# Side-chain changes in a minibinder against a PRC-barrel domain-containing protein

The target is a PRC-barrel domain-containing protein, possibly a single domain of it.

Target sequence: MVVNEREINSIVGLDAFTDKGFFCGKVSDVELDLSKFRLRTVIIDAAKGSYLASVVGDKKGVKVPFPMVQAVNDILIIKHIKHSVPDDIPDDDE

Starting binder sequence: SEKIREIFRLALEVQLAHNRIMSQLEDDFEREVEENPGVDEKAAEAELYAKMEIADEIHDKIMEALKEALEAQ

Co-folded model of the target and the binder:
């Protein structure tokens, strides 16, 4: 949806950290759910040697569900991940 | 228009606030289990999910109201 383009551009390019202060990488894209009027996913390129790379490997295009995003300002903060970066978090904690 | 941009800004802030509420509910559950070794973990988990369901219902109503406000522009 082009109406929200300015807010999307403000998120893309931000450095991403966990809520424990660990660096993850850089936000490369976002995905929208237009039917629910919501951000669905943040795409993070995991930086080499970063916390996120230690969880999922050095790779681009790591899908992080937007419900894991805690804050967006000058940086993006996600909830600390114990096992792996969820591409599709199962709804087992609903 | 400026109203459309404000609706999208508010929707983002509402989503972030909801995410923080859900995270806090999870953290409270984990703390209760860690600090109370005799707690019935299944019962505590069921209470967590019940609280999360209520928060989701309120959030969905707010987001639907924002979507309706956008469609009225």
């Amino acid at each position: 949806m082009v109406v929200n383009e300015r807010e999307i551009n403000s998120i893309v390019g931000l450095d991403a950290f966990t809520d424990k202060g660990f660096f993850c990488g850089k936000v490369s894209d976002v995905e929208l759910d237009l039917s629910k009027f919501r951000l669905r996913t943040v795409i993070i390129d995991a930086a080499k040697g970063s916390y996120l790379a230690s969880v999922v490997g050095d790779k681009k295009g790591v899908k992080v569900p937007f419900p894991m995003v805690q804050a967006v300002n000058d940086i993006l903060i996600i909830k600390h991940i114990k096992h792996s970066v969820p591409d599709d978090i199962p709804d087992d904690d609903e | 228009s400026e109203k459309i941009r404000e609706i999208f800004r508010l929707a983002l802030e509402v989503q972030l606030a909801h995410n923080r509420i859900m995270s806090q509910l999870e953290d409270d559950f984990e703390r209760e289990v860690e600090e109370n070794p005799g707690v019935d973990e299944k019962a505590a988990e069921a209470e967590l999910y019940a609280k999360m369901e209520i928060a989701d219902e309120i959030h969905d109503k707010i987001m639907e109201a924002l979507k309706e406000a956008l469609e009225a522009q």

All structures and binding effects described here are computed, and none is measured.

## 1. Candidate L12V/K67H

L12V/K67H leaves predicted binding about the same, so the starting design remains the current lead. In the binder's first helix, Leu12 touches target Phe66, whereas the shorter Val12 meets target Leu39. In the second helix, His67 keeps the contact Lys67 makes with target Phe37 but loses its hydrogen bond to the backbone of target Ser35. That bond appears dispensable in this pairing.

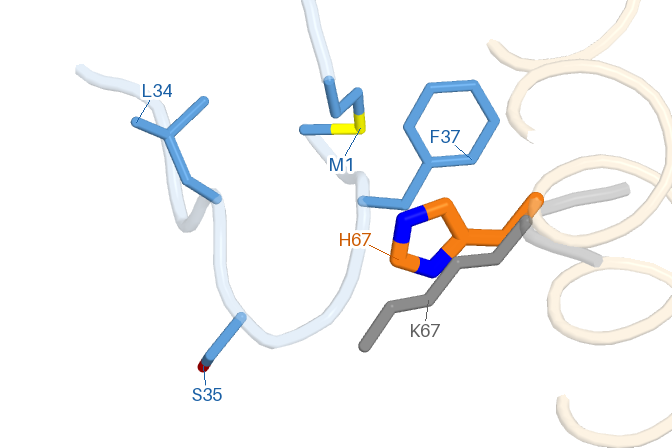
K67H near target Leu34, Ser35 and Phe37, with the old side chain in gray, the new one in orange and target residues in blue. Only one of the repeated predictions is pictured each time, with dashes for its possible hydrogen bonds; a bond that most other predictions lack is treated as absent in the text.

## 2. Candidate R9K/L66I

R9K/L66I is predicted to weaken binding and is not kept. Binder Arg9 lies against target Glu7, a contact lysine does not sustain despite its like charge. Binder Ile66 loses the leucine's contact with target Phe37, and neighboring Lys67 also leaves that ring. Binder Phe8 gains contact with Glu7, apparently without making up for these losses.

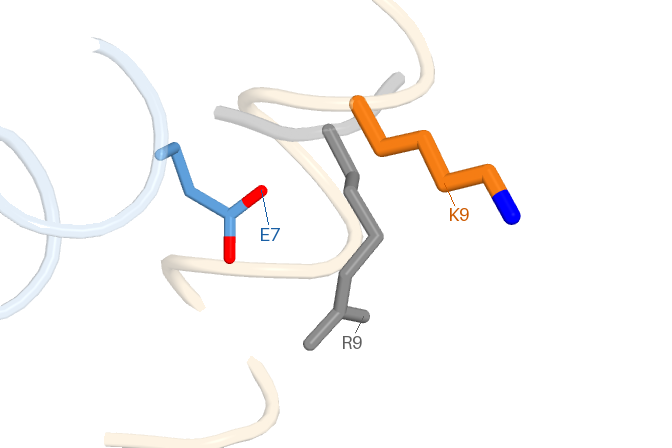
R9K beside target Glu7.

## 3. Candidate R20K/L66I

The R20K/L66I candidate is predicted to bind worse than the current lead. Binder Arg20 rests on target Gln70 and hydrogen-bonds to its backbone, while Lys20 only grazes it, perhaps for want of arginine's reach and broad guanidinium group. Binder Ile66 does touch target Phe37 this time. Because L66I appears in both weaker candidates, neither arginine replacement can be blamed alone.

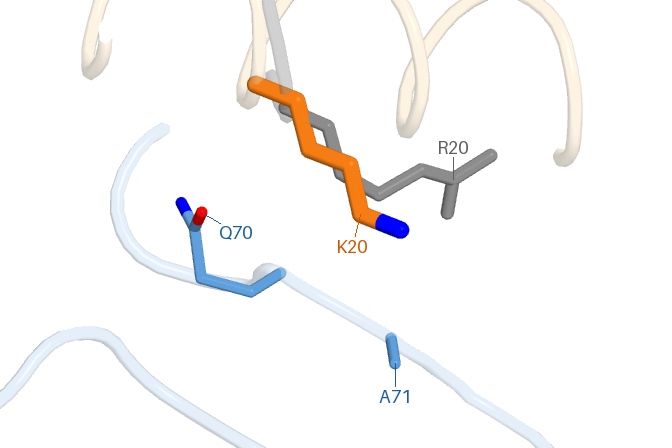
R20K beside target Gln70 and Ala71.

## 4. Candidate I4V/F8M

With I4V/F8M, expected affinity is essentially unchanged, and neither change is adopted. Binder position 4 has no lasting target contact as either residue. Binder Phe8 touches target Val3, Asn4 and Phe37, and Met8 retains only Phe37. This suggests that a nonpolar side chain can serve here without an aromatic ring.

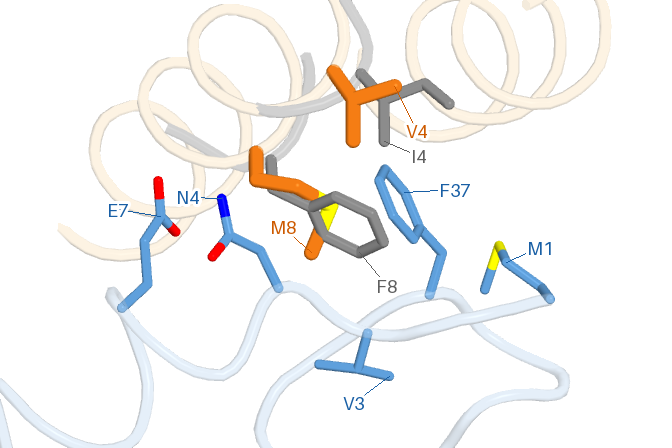
F8M and I4V with target Val3, Asn4, Glu7 and Phe37.

## 5. Candidate N19I/R20Q

N19I/R20Q is predicted to impair binding severely and is discarded. The candidate cannot be placed reliably on the target, so its contacts are unknown. In the current lead, binder Asn19 hydrogen-bonds to the backbone of target Phe66 and Val69 and touches Pro67. An isoleucine side chain cannot form such bonds, and glutamine may be too short to reproduce binder Arg20's bond to target Gln70.

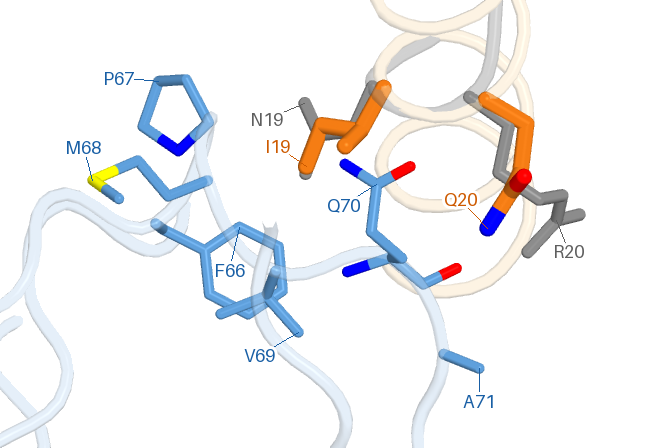
N19I and R20Q laid onto the earlier design's pose, near target Phe66, Pro67, Val69 and Gln70.

## 6. Candidate Q15E/Y49K

Predicted binding is weaker for Q15E/Y49K, and the current lead stands. Binder Gln15 contacts target Arg38 and Phe66 and hydrogen-bonds to the backbone of Leu39. Glu15 keeps only Phe66, possibly because a carboxylate cannot donate a hydrogen bond as an amide can. Binder Ala11 and Met63 also lose target Phe37, and Met63 loses Arg38. Binder position 49 has no steady contact before or after, making Q15E the likelier cause.

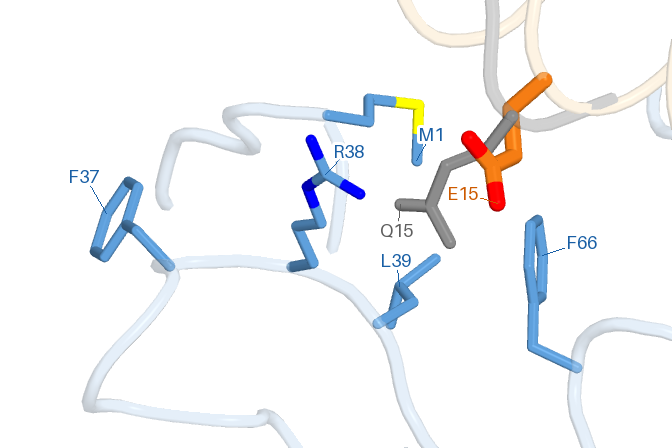
Q15E among target Phe37, Arg38, Leu39 and Phe66.

## 7. Candidate Q15N/L66F

Q15N/L66F is predicted to bind about as well as the current lead and does not replace it. Binder Asn15 still touches target Arg38 and Phe66, but its shorter amide bonds to the backbone of Lys36 and Phe37 instead of Leu39. The binder's new Phe66 maintains contact with target Phe37. Binder Asp60 loses its salt bridge to Arg38, and Met63 disengages from Phe37 and Arg38. The new backbone bonds may offset these losses.

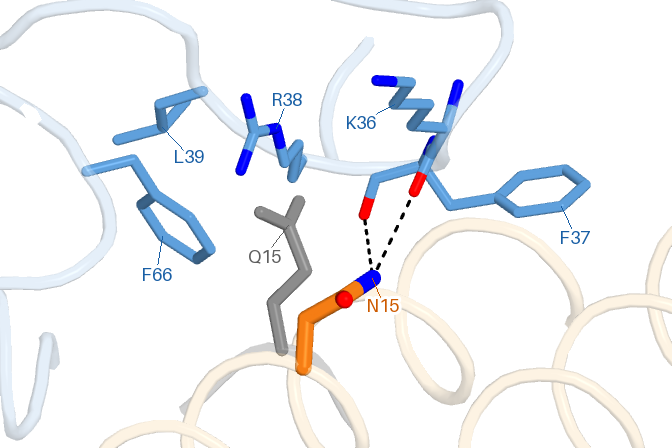
Q15N among target Lys36, Phe37, Arg38, Leu39 and Phe66.

## 8. Candidate L16M/N19Y

L16M/N19Y is expected to reduce affinity sharply and is set aside. No dependable binding mode emerges. In the current lead, binder Leu16 sits against a nonpolar patch formed by target Phe66, Val69, Ala71 and Val72. Methionine preserves that chemistry with a different shape, while tyrosine is probably too bulky to reproduce binder Asn19's backbone bonds. Either change could contribute.

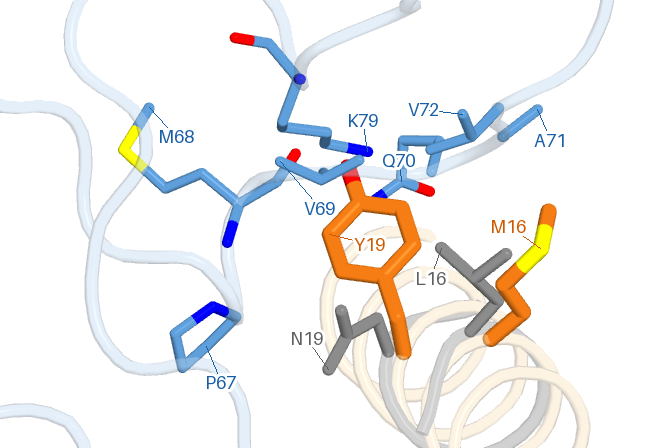
N19Y and L16M laid onto the earlier design's pose, near target Pro67, Val69, Ala71 and Val72.

## 9. Candidate F8E/Y49K

For F8E/Y49K, predicted binding is far weaker, and the candidate is dropped. Its placement is too uncertain to assign contacts. Glutamate would put a charge where binder Phe8 meets target Val3 and Phe37, close to the acidic Glu7. That mismatch is a plausible cause, although an indirect effect of Y49K cannot be excluded.

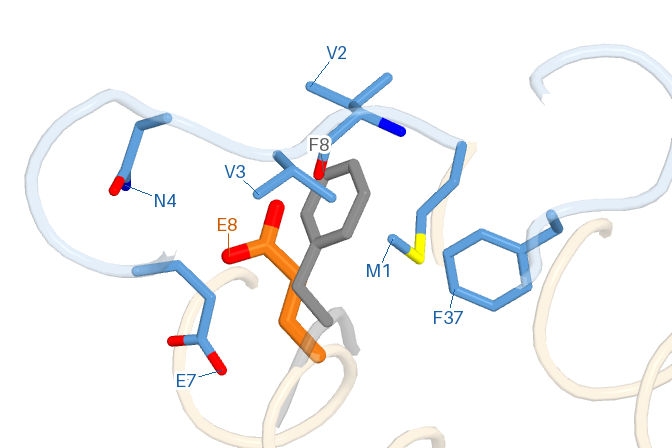
F8E with target Val3, Asn4, Glu7 and Phe37.

## 10. Candidate R5H/L16N

The R5H/L16N candidate is predicted to bind much worse and is not retained. It too lacks a trustworthy pose. Binder Arg5 only brushes target Glu7 in the current lead, whereas Leu16 is firmly engaged with the patch around target Val69. A polar amide suits that surface poorly, so L16N is the more obvious suspect.

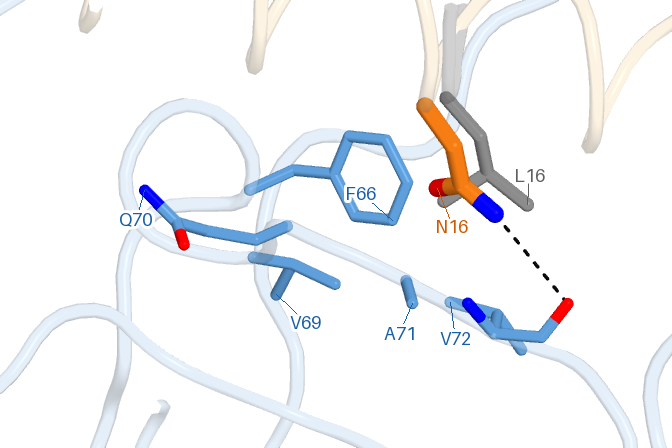
L16N facing target Phe66, Val69, Ala71 and Val72.

## 11. Candidate F8L/L70V

F8L/L70V is predicted to improve binding and becomes the current lead. Binder Leu8 gives up the ring's contacts with target Val3 and Asn4 but keeps Phe37, which binder Val70 also still touches. Binder Arg9 gains contact with target Glu5, and binder Leu12 with target Ile11. The first helix may be settling differently against the target, though the benefit cannot be assigned to either change alone.

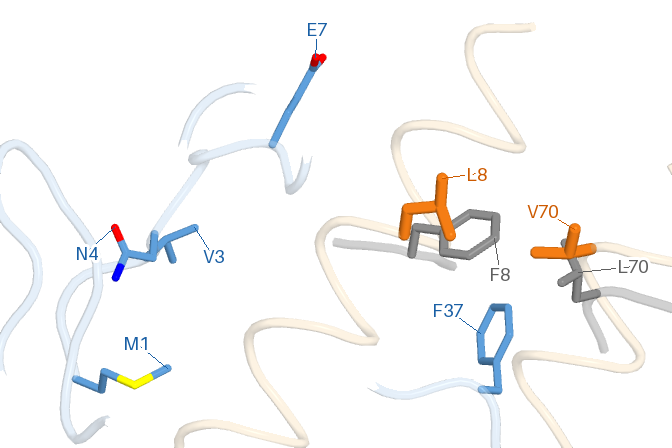
F8L and L70V with target Val3, Asn4, Glu7 and Phe37.

## 12. Candidate R5H/K67W

Against the new lead, R5H/K67W is predicted to weaken binding greatly and is not adopted. Binder His5 trades a faint contact with target Glu7 for faint ones with Asn4 and Arg6. Binder Trp67 touches target Phe37 but lacks the lysine's bond to Ser35.

The binder also shifts. Its Arg9, Leu12 and Gln15 lose their close contacts with target Glu5, Ile11 and Leu39, respectively, while its Leu8 gains Asn4 and its Ser23 bonds to Gln70. Since His67 is tolerated without the Ser35 bond, tryptophan's bulk is a likelier problem than the lost bond. R5H, present in both this candidate and candidate 10, may also be responsible.

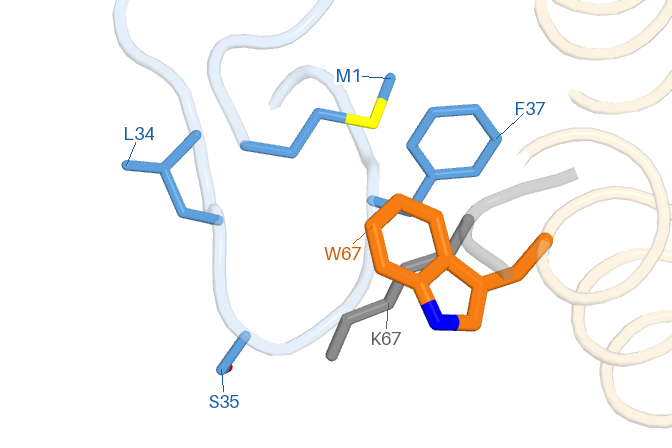
K67W near target Leu34, Ser35 and Phe37.

## 13. Candidate E13S/L16Y

Expected affinity falls steeply with E13S/L16Y, leaving the current lead in place. The modelling does not settle on a credible complex. Binder Glu13 has only marginal contact with target Asn4 in the lead. Tyrosine at binder position 16 would bring a large ring and a hydroxyl to the patch around target Val69, which may require a close match in shape as well as nonpolar character.

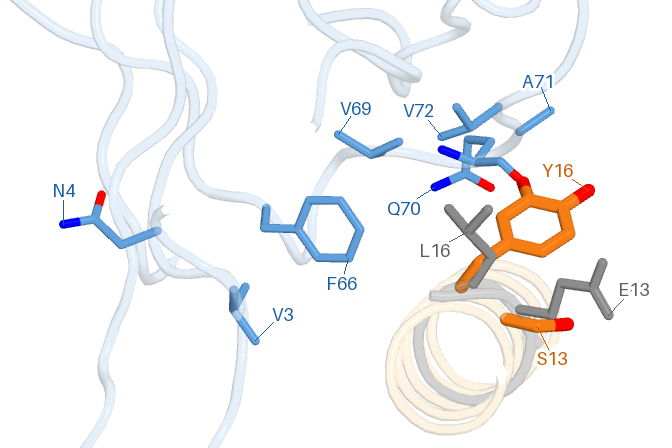
L16Y and E13S with target Asn4, Phe66, Val69, Ala71 and Val72.

## 14. Candidate I58E/V70Y

I58E/V70Y is predicted to strengthen binding, and both changes are carried forward. Binder position 58, in the second helix, has no steady target contact as either residue. Binder Tyr70 meets target Phe37 as valine does, but offers a broader, aromatic surface, and binder Ile7 gains contact with the same ring. Fuller enclosure of Phe37 may explain the gain, although I58E could act indirectly.

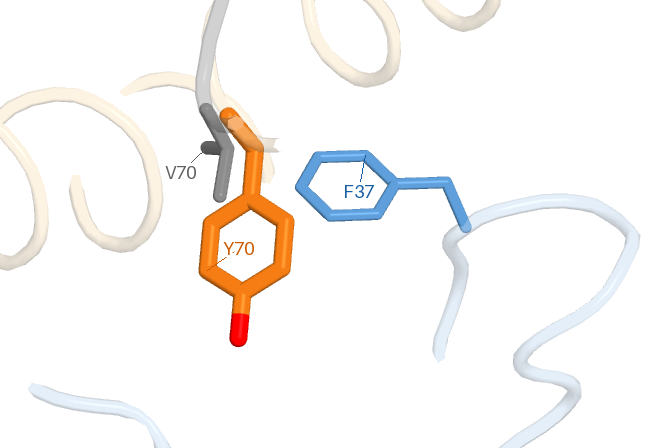
V70Y beside target Phe37.

## 15. Candidate L12F/L16A

L12F/L16A is predicted to impair binding substantially and is rejected. Binder Phe12 makes firmer contact with target Ile11 and Leu39 than Leu12 does. Binder Ala16, however, reaches only target Ala71, losing Phe66, Val69 and Val72. Binder Ile7 and Leu66 also leave target Phe37, and binder Ser23 loses its hydrogen bond to target Lys79. A new bond from the backbone of binder Ser1 to target Glu7 apparently does not compensate. An underfilled patch at position 16 is a likely cause, though Phe12 may also displace the helix.

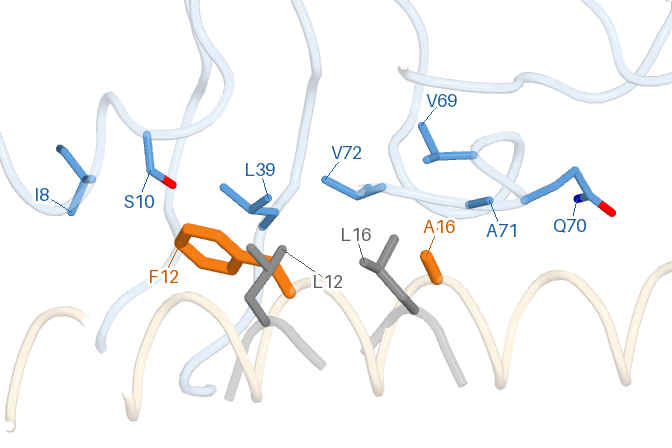
L16A and L12F with target Leu39, Val69, Ala71 and Val72.

## 16. Candidate P37G/A44L

P37G/A44L has little effect on predicted binding, and the current lead is retained. Binder Pro37 lies in the loop between the helices and Ala44 in the second helix. Neither position has a steady target contact before or after, consistent with the neutral result.

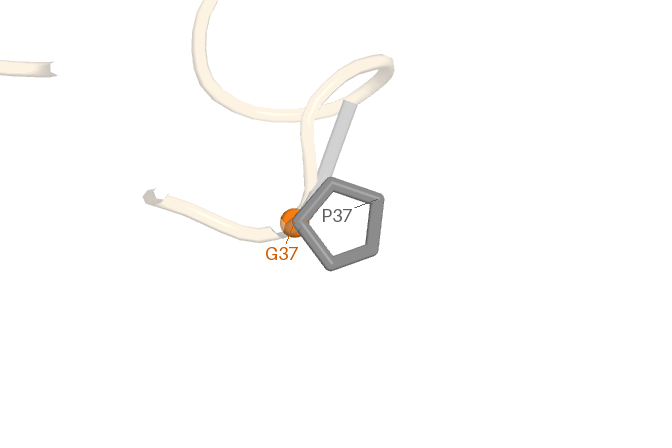
P37G with the old binder laid onto the new pose and no target residue close enough to be drawn.

## Final design and target preferences

The best design overall is candidate 14, which differs from the start by F8L/I58E/L70Y. It is predicted to bind far better than the starting design, with a confidently modelled interface.

Final binder sequence: SEKIREILRLALEVQLAHNRIMSQLEDDFEREVEENPGVDEKAAEAELYAKMEIADEEHDKIMEALKEAYEAQ

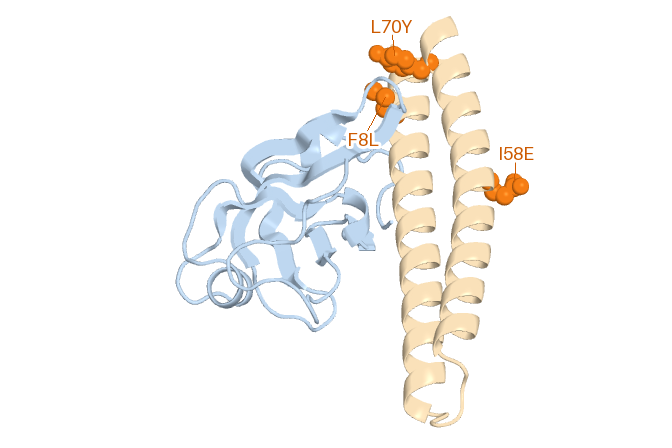
The final complex, with the target in pale blue, the binder in pale orange and side chains that differ from the start as orange spheres.

The predictions favor surrounding target Phe37 with nonpolar surface from both helices, supplied by binder Ile7, Leu8, Ala11, Met63, Leu66, Tyr70 and the stem of Lys67. Position 8 accepts leucine, methionine or phenylalanine, and position 70 accommodates both aliphatic and aromatic residues. The target's Phe66, Val69, Ala71 and Val72 patch appears to want leucine at binder position 16, since every candidate replacing it has much weaker predicted binding.

Exposed target backbone favors hydrogen-bonding partners: an amide at binder position 15, asparagine at 19 and arginine at 20. Complementary charges complete the modelled interface, with binder Arg5 paired to target Glu7, Asp60 to Arg38, Asp27 to Lys79 and Lys82, and Glu30 to Lys82.

The predictions argue against glutamate at binder positions 8 and 15, isoleucine at 66, tryptophan at 67, and replacing Arg5, Arg9, Leu16, Asn19 or Arg20. Every change was made alongside another, so these preferences remain inferences from pairs.